Fitting a nanobody to a Klebsiella pneumoniae response regulator

A protein surface that mixes hydrophobic and charged side chains makes two demands on a binder. The hydrophobic groups need close cover from water, while any charge buried along with them needs a polar partner. The site considered here, formed by helices and loops of a Klebsiella pneumoniae response regulator, is such a surface. The binder is a 113-residue nanobody. All structures and binding outcomes below are computed predictions, not measurements.

Target sequence: MPDLNDGDLTEERNISVVLINRYPLESIAIKTLLENKGVSVTGEAINGMDALRIVDQLQPNTIIVDVDLPDIDGIGLVETLRKRLYKGSGFVE

Starting nanobody: QVQLVESGGGLVQPGRSLRLSCAASGYDLKFFTMAWYRQAPGKQRELVASINAGGSTKYADSVKGRFTISRDNGKNTVYLQMNSLKPEDTAVYYCNVYGTDYWGQGTQVTVSS

Structure prediction before any mutation:
């Protein structure tokens, strides 16, 4: 990808993140890293069912999902969530 | 919001069978691991059976060979077939999305003469 952000910082908020991770320590680490870089983590979930609720509520433009969830595998969650998200949302594993 | 509604409980004689159903609404649960739990009066809630998205099942030792968990993803429904019922199986049976705090209201099963 070309570097489009160098020196062109705008007021637009184009990244809102929901973090879906089973393990609290990993979630804290990822959230801290993202927030230090100015990425807003607007919601968190520790399982797929809570993730569905939060994504419906928040409609983030990015979802970071761990494949190791207690109630659903992460690939199954991505398929389920695609049906409920506004066009243009992205997933990062 | 997901809603889980159990049905099929009742009063039956020992040795008889019941089939419990758990109808899910709100979300398609075909990719989720689903479970049945039970709770007898004065006892802790215990896992009875679970079934993952691939159809792999697990059972408590006390019910192996007598109970069968299954799912029908077209109906968004999970079943518990309970054969050779014993008085010890008397409990409220709950449907659950495994590993979460999402529960049905429960259905009473009473096995008595």
């Amino acid at each position: 990808m070309p570097d489009l952000n160098d020196g062109d910082l705008t007021e637009e908020r184009n990244i809102s993140v929901v973090l879906i991770n089973r393990y609290p320590l990993e979630s804290i680490a990822i959230k801290t890293l993202l927030e230090n870089k100015g990425v807003s983590v607007t919601g968190e979930a520790i399982n797929g069912m809570d993730a569905l609720r939060i994504v419906d509520q928040l409609q983030p433009n990015t979802i970071i999902v761990d494949v190791d969830l207690p109630d659903i595998d992460g690939i199954g969650l991505v398929e389920t969530l695609r049906k409920r998200l506004y066009k243009g949302s992205g997933f990062v594993e | 919001q997901v809603q889980l509604v159990e049905s099929g409980g009742g009063l039956v004689q020992p040795g008889r069978s019941l089939r419990l159903s758990c109808a899910a609404s709100g979300y398609d649960l075909k990719f989720f691991t689903m479970a049945w739990y039970r709770q007898a009066p004065g006892k802790q809630r215990e896992l009875v059976a679970s079934i993952n998205a691939g159809g792999s099942t697990k059972y408590a030792d006390s019910v192996k060979g007598r109970f069968t968990i299954s799912r029908d993803n077209g109906k968004n429904t999970v079943y518990l077939q309970m054969n050779s019922l014993k008085p010890e199986d008397t409990a409220v049976y709950y449907c659950n999305v495994y590993g979460t705090d999402y529960w049905g209201q429960g259905t009473q099963v009473t096995v008595s003469s």

Residues are numbered sequentially along each chain, without an antibody numbering scheme. The binder meets the site mainly through its CDR1 and CDR3 loops, with framework Val2 also resting on target Met49. Each mutant is made from the working design, the best binder so far, and compared with it.

The first mutant combines Y27I in CDR1 with Y102K in CDR3. Binder Tyr27 lies against target Met49, Leu52 and Arg84 and hydrogen-bonds to Asp56, while binder Tyr102 covers target Met49 and hydrogen-bonds to Asp50. Predicted binding is far weaker than the starting design's, and the pair is discarded. The model cannot place this mutant reliably, so its contacts are unknown. Removing two rings from the methionine may be the cause, but neither mutation can be blamed individually.

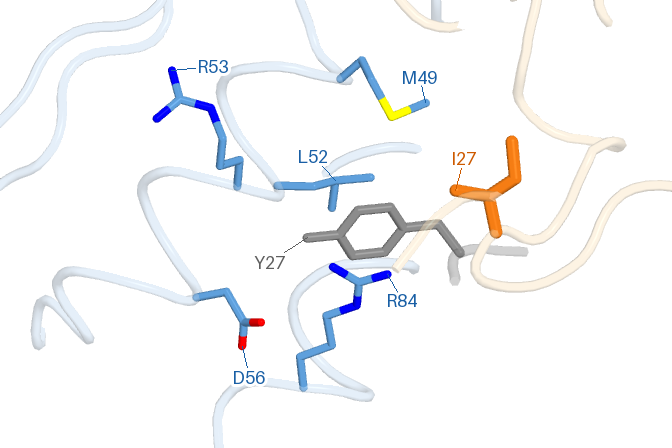
The Y27I site with target Met49, Leu52, Arg53, Asp56 and Arg84; in the close-ups, the old side chain is gray, the new one orange and target residues blue. In every panel, a dashed line is a polar contact in that particular model; only those that persist from model to model count as bonds in the text.

Next come F31W and T33N, both in CDR1. Binder Phe31 rests on target Ile72, Gly76 and Glu79, and binder Thr33 shares a backbone hydrogen bond with target Asp71. The pair yields a binder predicted to grip more firmly, which becomes the working design. Trp31 keeps the old contacts and adds packing and a backbone hydrogen bond with target Asp73. Asn33 retains the bond to target Asp71, packs against it and gains a hydrogen bond to the Pro70 backbone. Together they probably fasten CDR1 more closely along this target loop, though their shares cannot be separated.

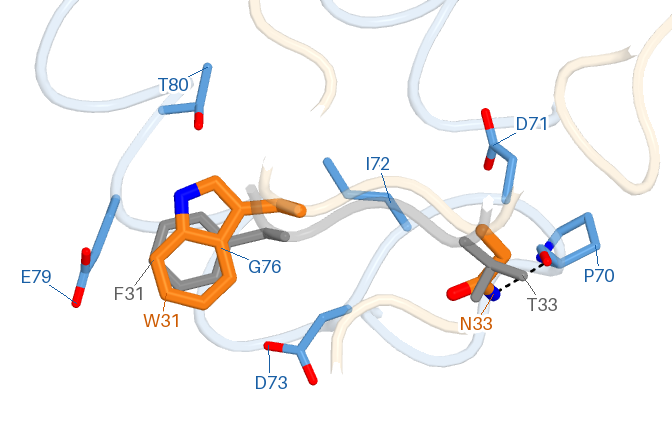
F31W and T33N with target residues including Pro70, Asp71, Ile72, Asp73 and Gly76.

Y102D replaces the binder tyrosine that now lies against both target Met49 and Asp50 and hydrogen-bonds to the latter. Swap in aspartate and the binder ends up weaker in the model, so tyrosine stays. Asp102 makes no lasting contact, and binder Tyr27 leaves target Met49, although binder Asp28 gains a salt bridge to target Lys83. A short, negative side chain is probably a poor match for a methionine flanked by another carboxylate.

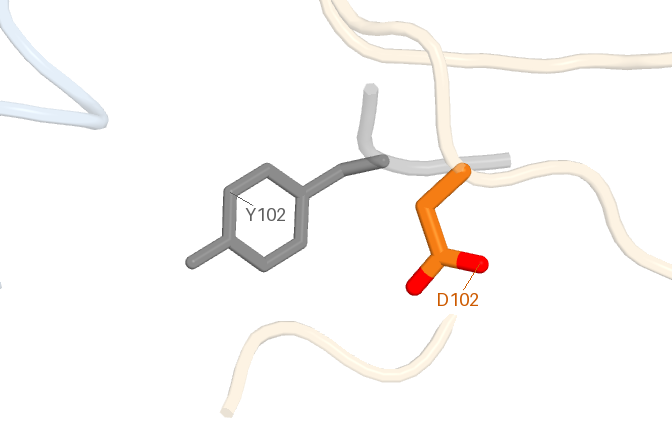
Y102D, with the old binder laid onto the new pose and no target residue close enough to draw.

In CDR2, A53S adds a hydroxyl to a binder alanine that only grazes target Asp73. In this model, it appears to leave the nanobody no better or worse at binding, and it is not adopted. Serine makes the same glancing contact, suggesting that there is room for the hydroxyl but little for it to do.

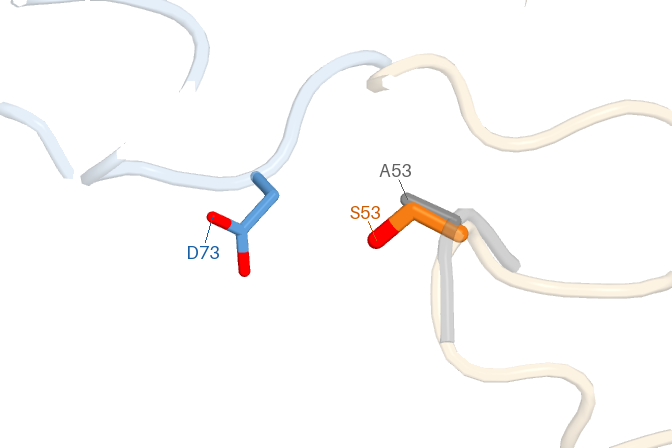
A53S with target Asp73.

The next mutant pairs L29F in CDR1 with Y102D. Binder Leu29 only brushes target Met49, whereas binder Tyr102 engages both Met49 and Asp50. We would expect this mutant to bind more weakly than the working design, which is retained. Neither new residue holds a steady contact, and binder Phe32 loses target Gly48 and Asp71. Since Y102D is unfavorable alone, the result says little about L29F.

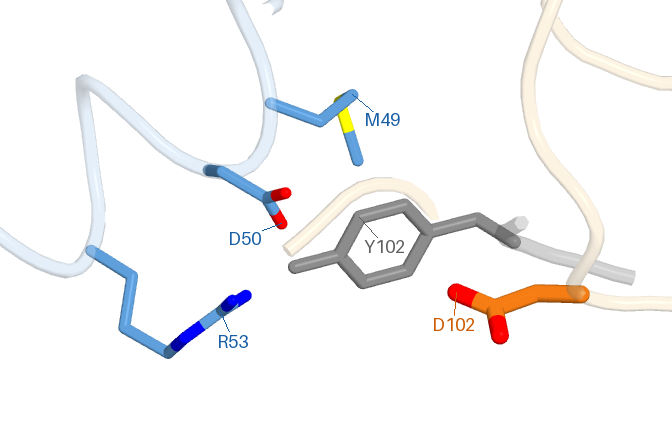
The Y102D site in the double mutant, with target Met49, Asp50 and Arg53.

F32L and A53G each shrink a binder side chain. Phe32 in CDR1 spans target Gly48, Met49, Leu52, Asp71 and Ile72, while Ala53 skims target Asp73. Set against the working design, the mutant is predicted to be weaker and is dropped. Leu32 reaches only target Ile72, and Gly53 has no steady contact. Losing a broad ring that bridges helix and loop is the likelier cause, although added flexibility from glycine could contribute.

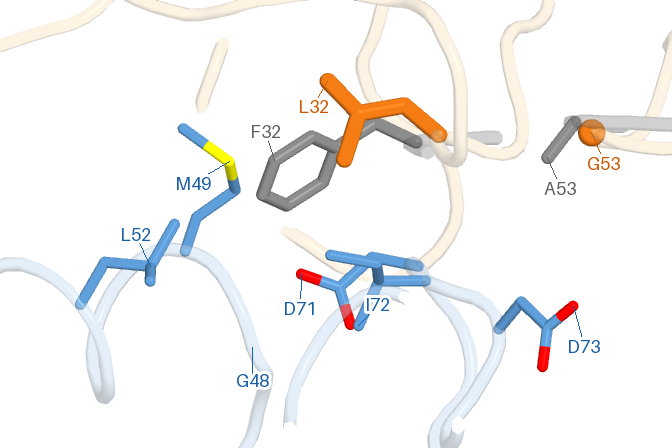
F32L and A53G with target Gly48, Met49, Leu52, Asp71, Ile72 and Asp73.

Y98W enlarges a CDR3 ring that lightly touches target Pro70 and Asp71. It yields a binder predicted to hold the target less firmly, so Tyr98 remains. The tryptophan does pack on target Pro70, but binder Tyr102 loses its packing against target Asp50. The larger ring may gain its contact at the expense of the fit elsewhere in CDR3.

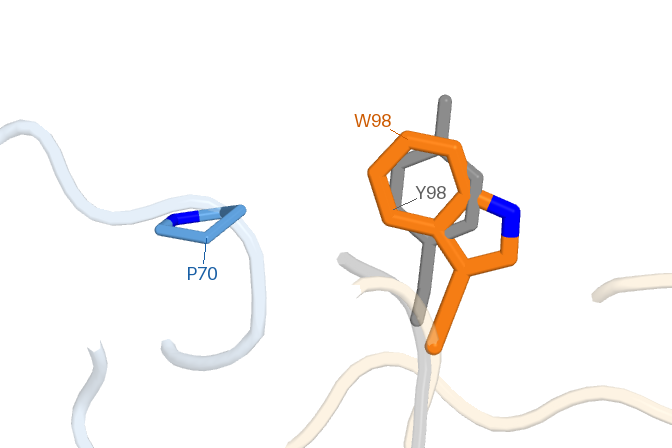
Y98W with target Pro70.

T100S removes a methyl group from the CDR3 threonine that sits against target Asn47 and Asp71. With serine in its place, the binder ends up much weaker in the prediction, and the mutation is rejected. Ser100 contacts target Met49 instead. Binder Tyr27 loses that methionine, and binder Phe32 loses target Gly48 and Asp71. The branched threonine seems to act as a wedge that helps seat both binder loops.

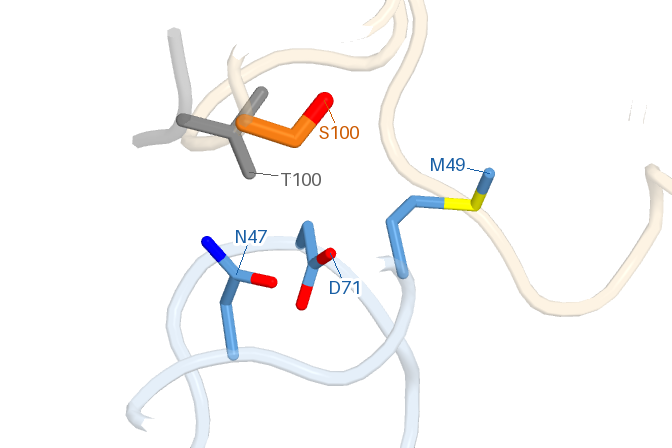
T100S with target Asn47, Met49 and Asp71.

Y102N puts a neutral amide in place of the binder ring that contacts target Met49 and Asp50. In the model, this appears to leave the nanobody worse at binding, and tyrosine is again kept. Asn102 only grazes target Met49 and forms no hydrogen bond to Asp50. Charge repulsion therefore seems an incomplete explanation for the aspartate result, since both replacements lack the reach and flat surface of tyrosine.

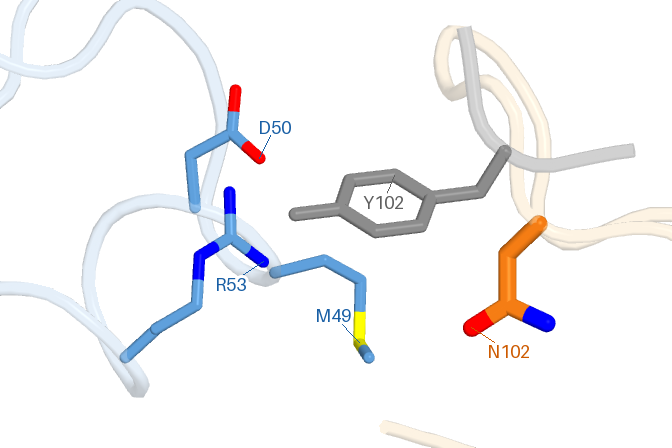
Y102N with target Met49, Asp50 and Arg53.

A53W places a large ring where the binder's alanine just reaches target Asp73. Here we would expect weaker binding than the working design's, so alanine stays. Trp53 packs against target Asp73, and no other contact changes to explain the decline. One possibility is that the ring shields the carboxylate from water without compensation, which the small alanine and serine would largely avoid.

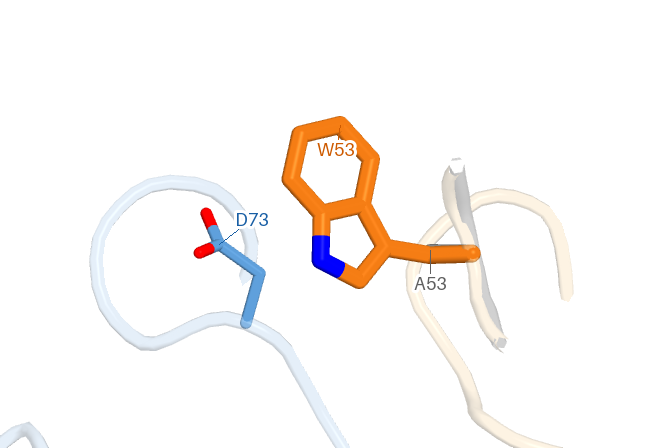
A53W with target Asp73.

Y98F and Y102D together alter both CDR3 tyrosines, the first brushing target Pro70 and Asp71 and the second engaging target Met49 and Asp50. Relative to the working design, predicted binding is far weaker, and neither mutation is kept. Phe98 retains the light contacts, but Asp102 has no steady partner, and binder Phe32 loses target Gly48 and Leu52. Y102D probably accounts for part of the loss, though the contacts do not show why the pair fares worse than that mutation alone.

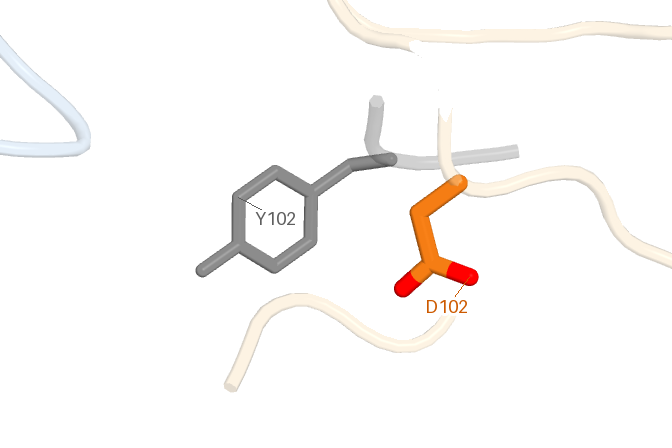
The Y102D site in the Y98F and Y102D mutant, with the old binder laid onto the new pose and no target residue close enough to draw.

L29F is now made alone, replacing the binder leucine at the fringe of target Met49. It yields a nanobody predicted to grip more firmly, and this becomes the working design, carrying F31W, T33N and L29F. Phe29 itself makes no steady target contact. Instead, binder Asp28 gains a hydrogen bond to target Thr80, while binder Tyr27 gives up target Leu52, Asp56 and Arg84. The benefit is presumably indirect, perhaps through the shape of CDR1, as the contacts alone do not account for it.

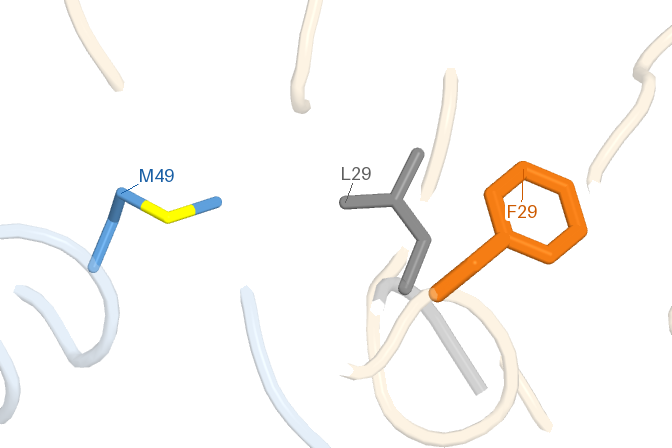
L29F with target Met49.

Y98F, on its own, removes the hydroxyl from the binder ring beside target Pro70 and Asp71. After the swap, modelled binding is about the same, and the working design is unchanged. Phenylalanine touches the same residues just as lightly. The hydroxyl appears dispensable, and the earlier tryptophan result suggests that ring size matters more here.

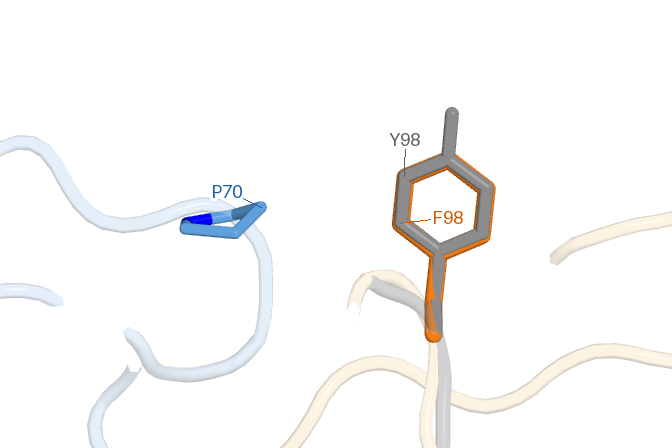
Y98F with target Pro70.

V97F enlarges a CDR3 valine that packs against target Met49. The model appears to leave this mutant far worse at binding, so valine is retained. Phe97 still contacts the methionine, but binder Asp28 loses its bond to target Thr80 and binder Phe32 loses target Gly48. Binder Tyr27 regains target Leu52 and Arg84, and binder Tyr102 bonds to target Arg53. This reshuffling suggests that the ring is too large and pushes the partners into a poorer fit.

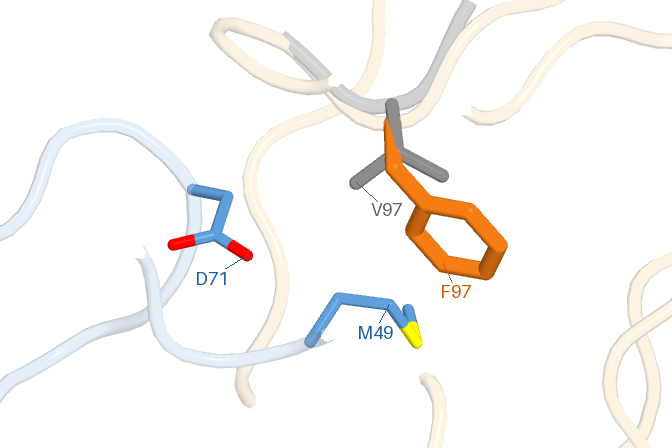
V97F with target Met49 and Asp71.

N33I exchanges an amide for a hydrocarbon of similar size. Binder Asn33 hydrogen-bonds to the backbone of target Pro70, and also packs on Asp71 and shares a backbone bond with it. We would expect this mutant to bind far more weakly than the working design, and it is discarded. Ile33 keeps both interactions with target Asp71 but loses the bond to Pro70, and a new salt bridge from binder Asp28 to target Arg84 does not compensate. The Pro70 bond, which the original threonine also lacks, is probably important.

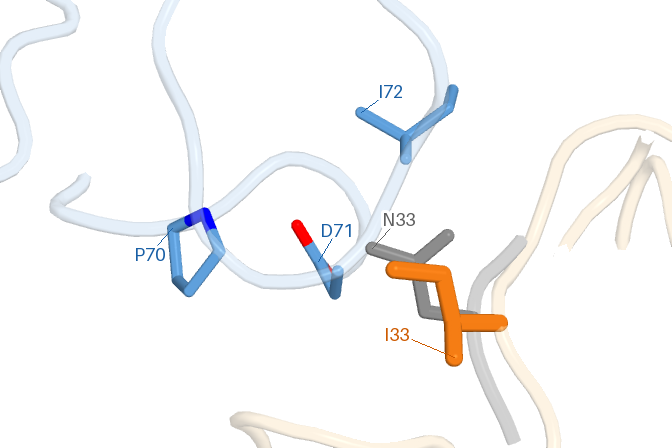
N33I with target Pro70, Asp71 and Ile72.

G99R introduces a long, positive side chain at a CDR3 glycine that skims target Asn47 and Pro70. Compared with the working design, predicted binding is equivalent, and glycine stays. Arg99 packs on target Pro70 but comes close to target Arg22, while binder Asp28 forms a salt bridge to target Arg84. These gains and the repulsion between arginines may roughly cancel.

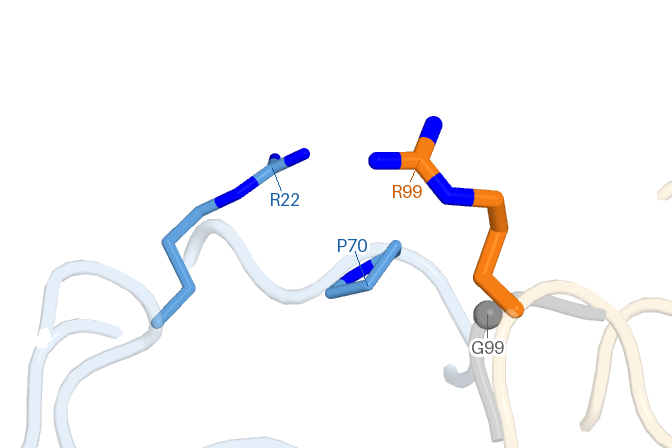
G99R with target Arg22 and Pro70.

D28Y and G99L change the binder's aspartate that hydrogen-bonds to target Thr80 and its glycine near target Asn47 and Pro70. They yield a binder predicted to grip much less firmly, and both are rejected. Tyr28 packs on target Thr80 and Lys83 without the hydrogen bond, and Leu99 packs on target Pro70. Because position 99 tolerates arginine, suspicion falls on the loss of a polar, negative group near target Lys83 and Arg84, but the branched leucine could also be responsible.

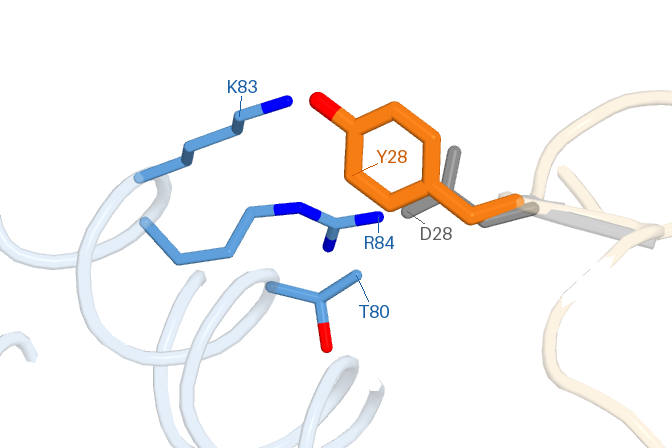
The D28Y site with target Thr80, Lys83 and Arg84.

Y27F removes the hydroxyl from binder Tyr27, which now packs only on target Met49. With this swap, predicted binding matches that of the working design, which is kept. Phe27 covers the methionine in the same way. The bond to target Asp56 is already absent in this background, so the ring probably supplies what is needed.

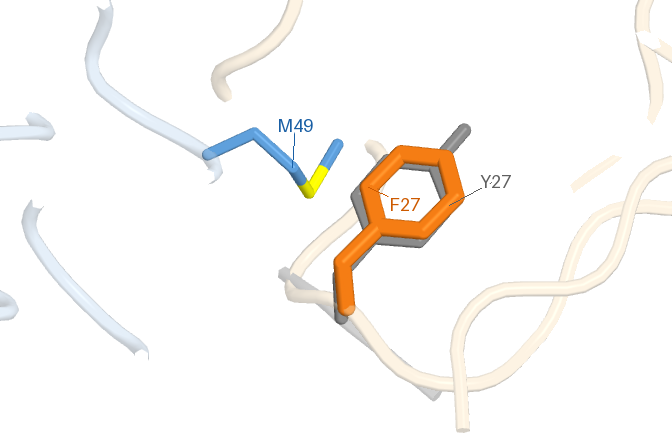
Y27F with target Met49.

The best design overall carries L29F, F31W and T33N. It is predicted to bind far better than the starting nanobody, with moderate confidence in the modelled interface.

Final nanobody: QVQLVESGGGLVQPGRSLRLSCAASGYDFKWFNMAWYRQAPGKQRELVASINAGGSTKYADSVKGRFTISRDNGKNTVYLQMNSLKPEDTAVYYCNVYGTDYWGQGTQVTVSS

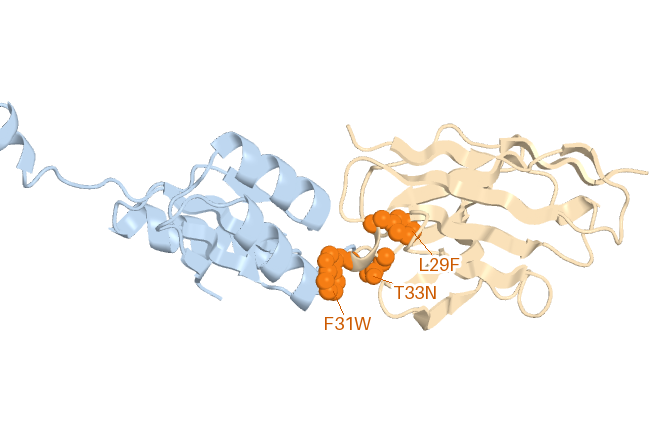
The whole final complex, with the target pale blue, the binder pale orange and side chains that differ from the start shown as orange spheres.

The predictions favor a binder that surrounds target Met49 with well-fitted hydrophobic groups: Val2, a tyrosine or phenylalanine at 27, a broad phenylalanine at 32, a compact valine at 97 and a tyrosine at 102 that also bonds to target Asp50. Along the target loop from Pro70 to Asp73, they favor backbone hydrogen bonding, with Trp31 and the amide of Asn33 in the binder. Binder Thr100 should keep its methyl group for the fit against target Asn47 and Asp71. Phenylalanine is preferred at binder position 29, apparently for indirect reasons, and Asp28 is worth keeping near target Thr80.

The changes to avoid, on the same predictions, are short polar residues at 102, isoleucine at 33, serine at 100, phenylalanine at 97 and tryptophan at 53 or 98. Extra bulk can add a contact and still lower predicted binding, so each side chain is best judged by how it affects the fit of the whole interface.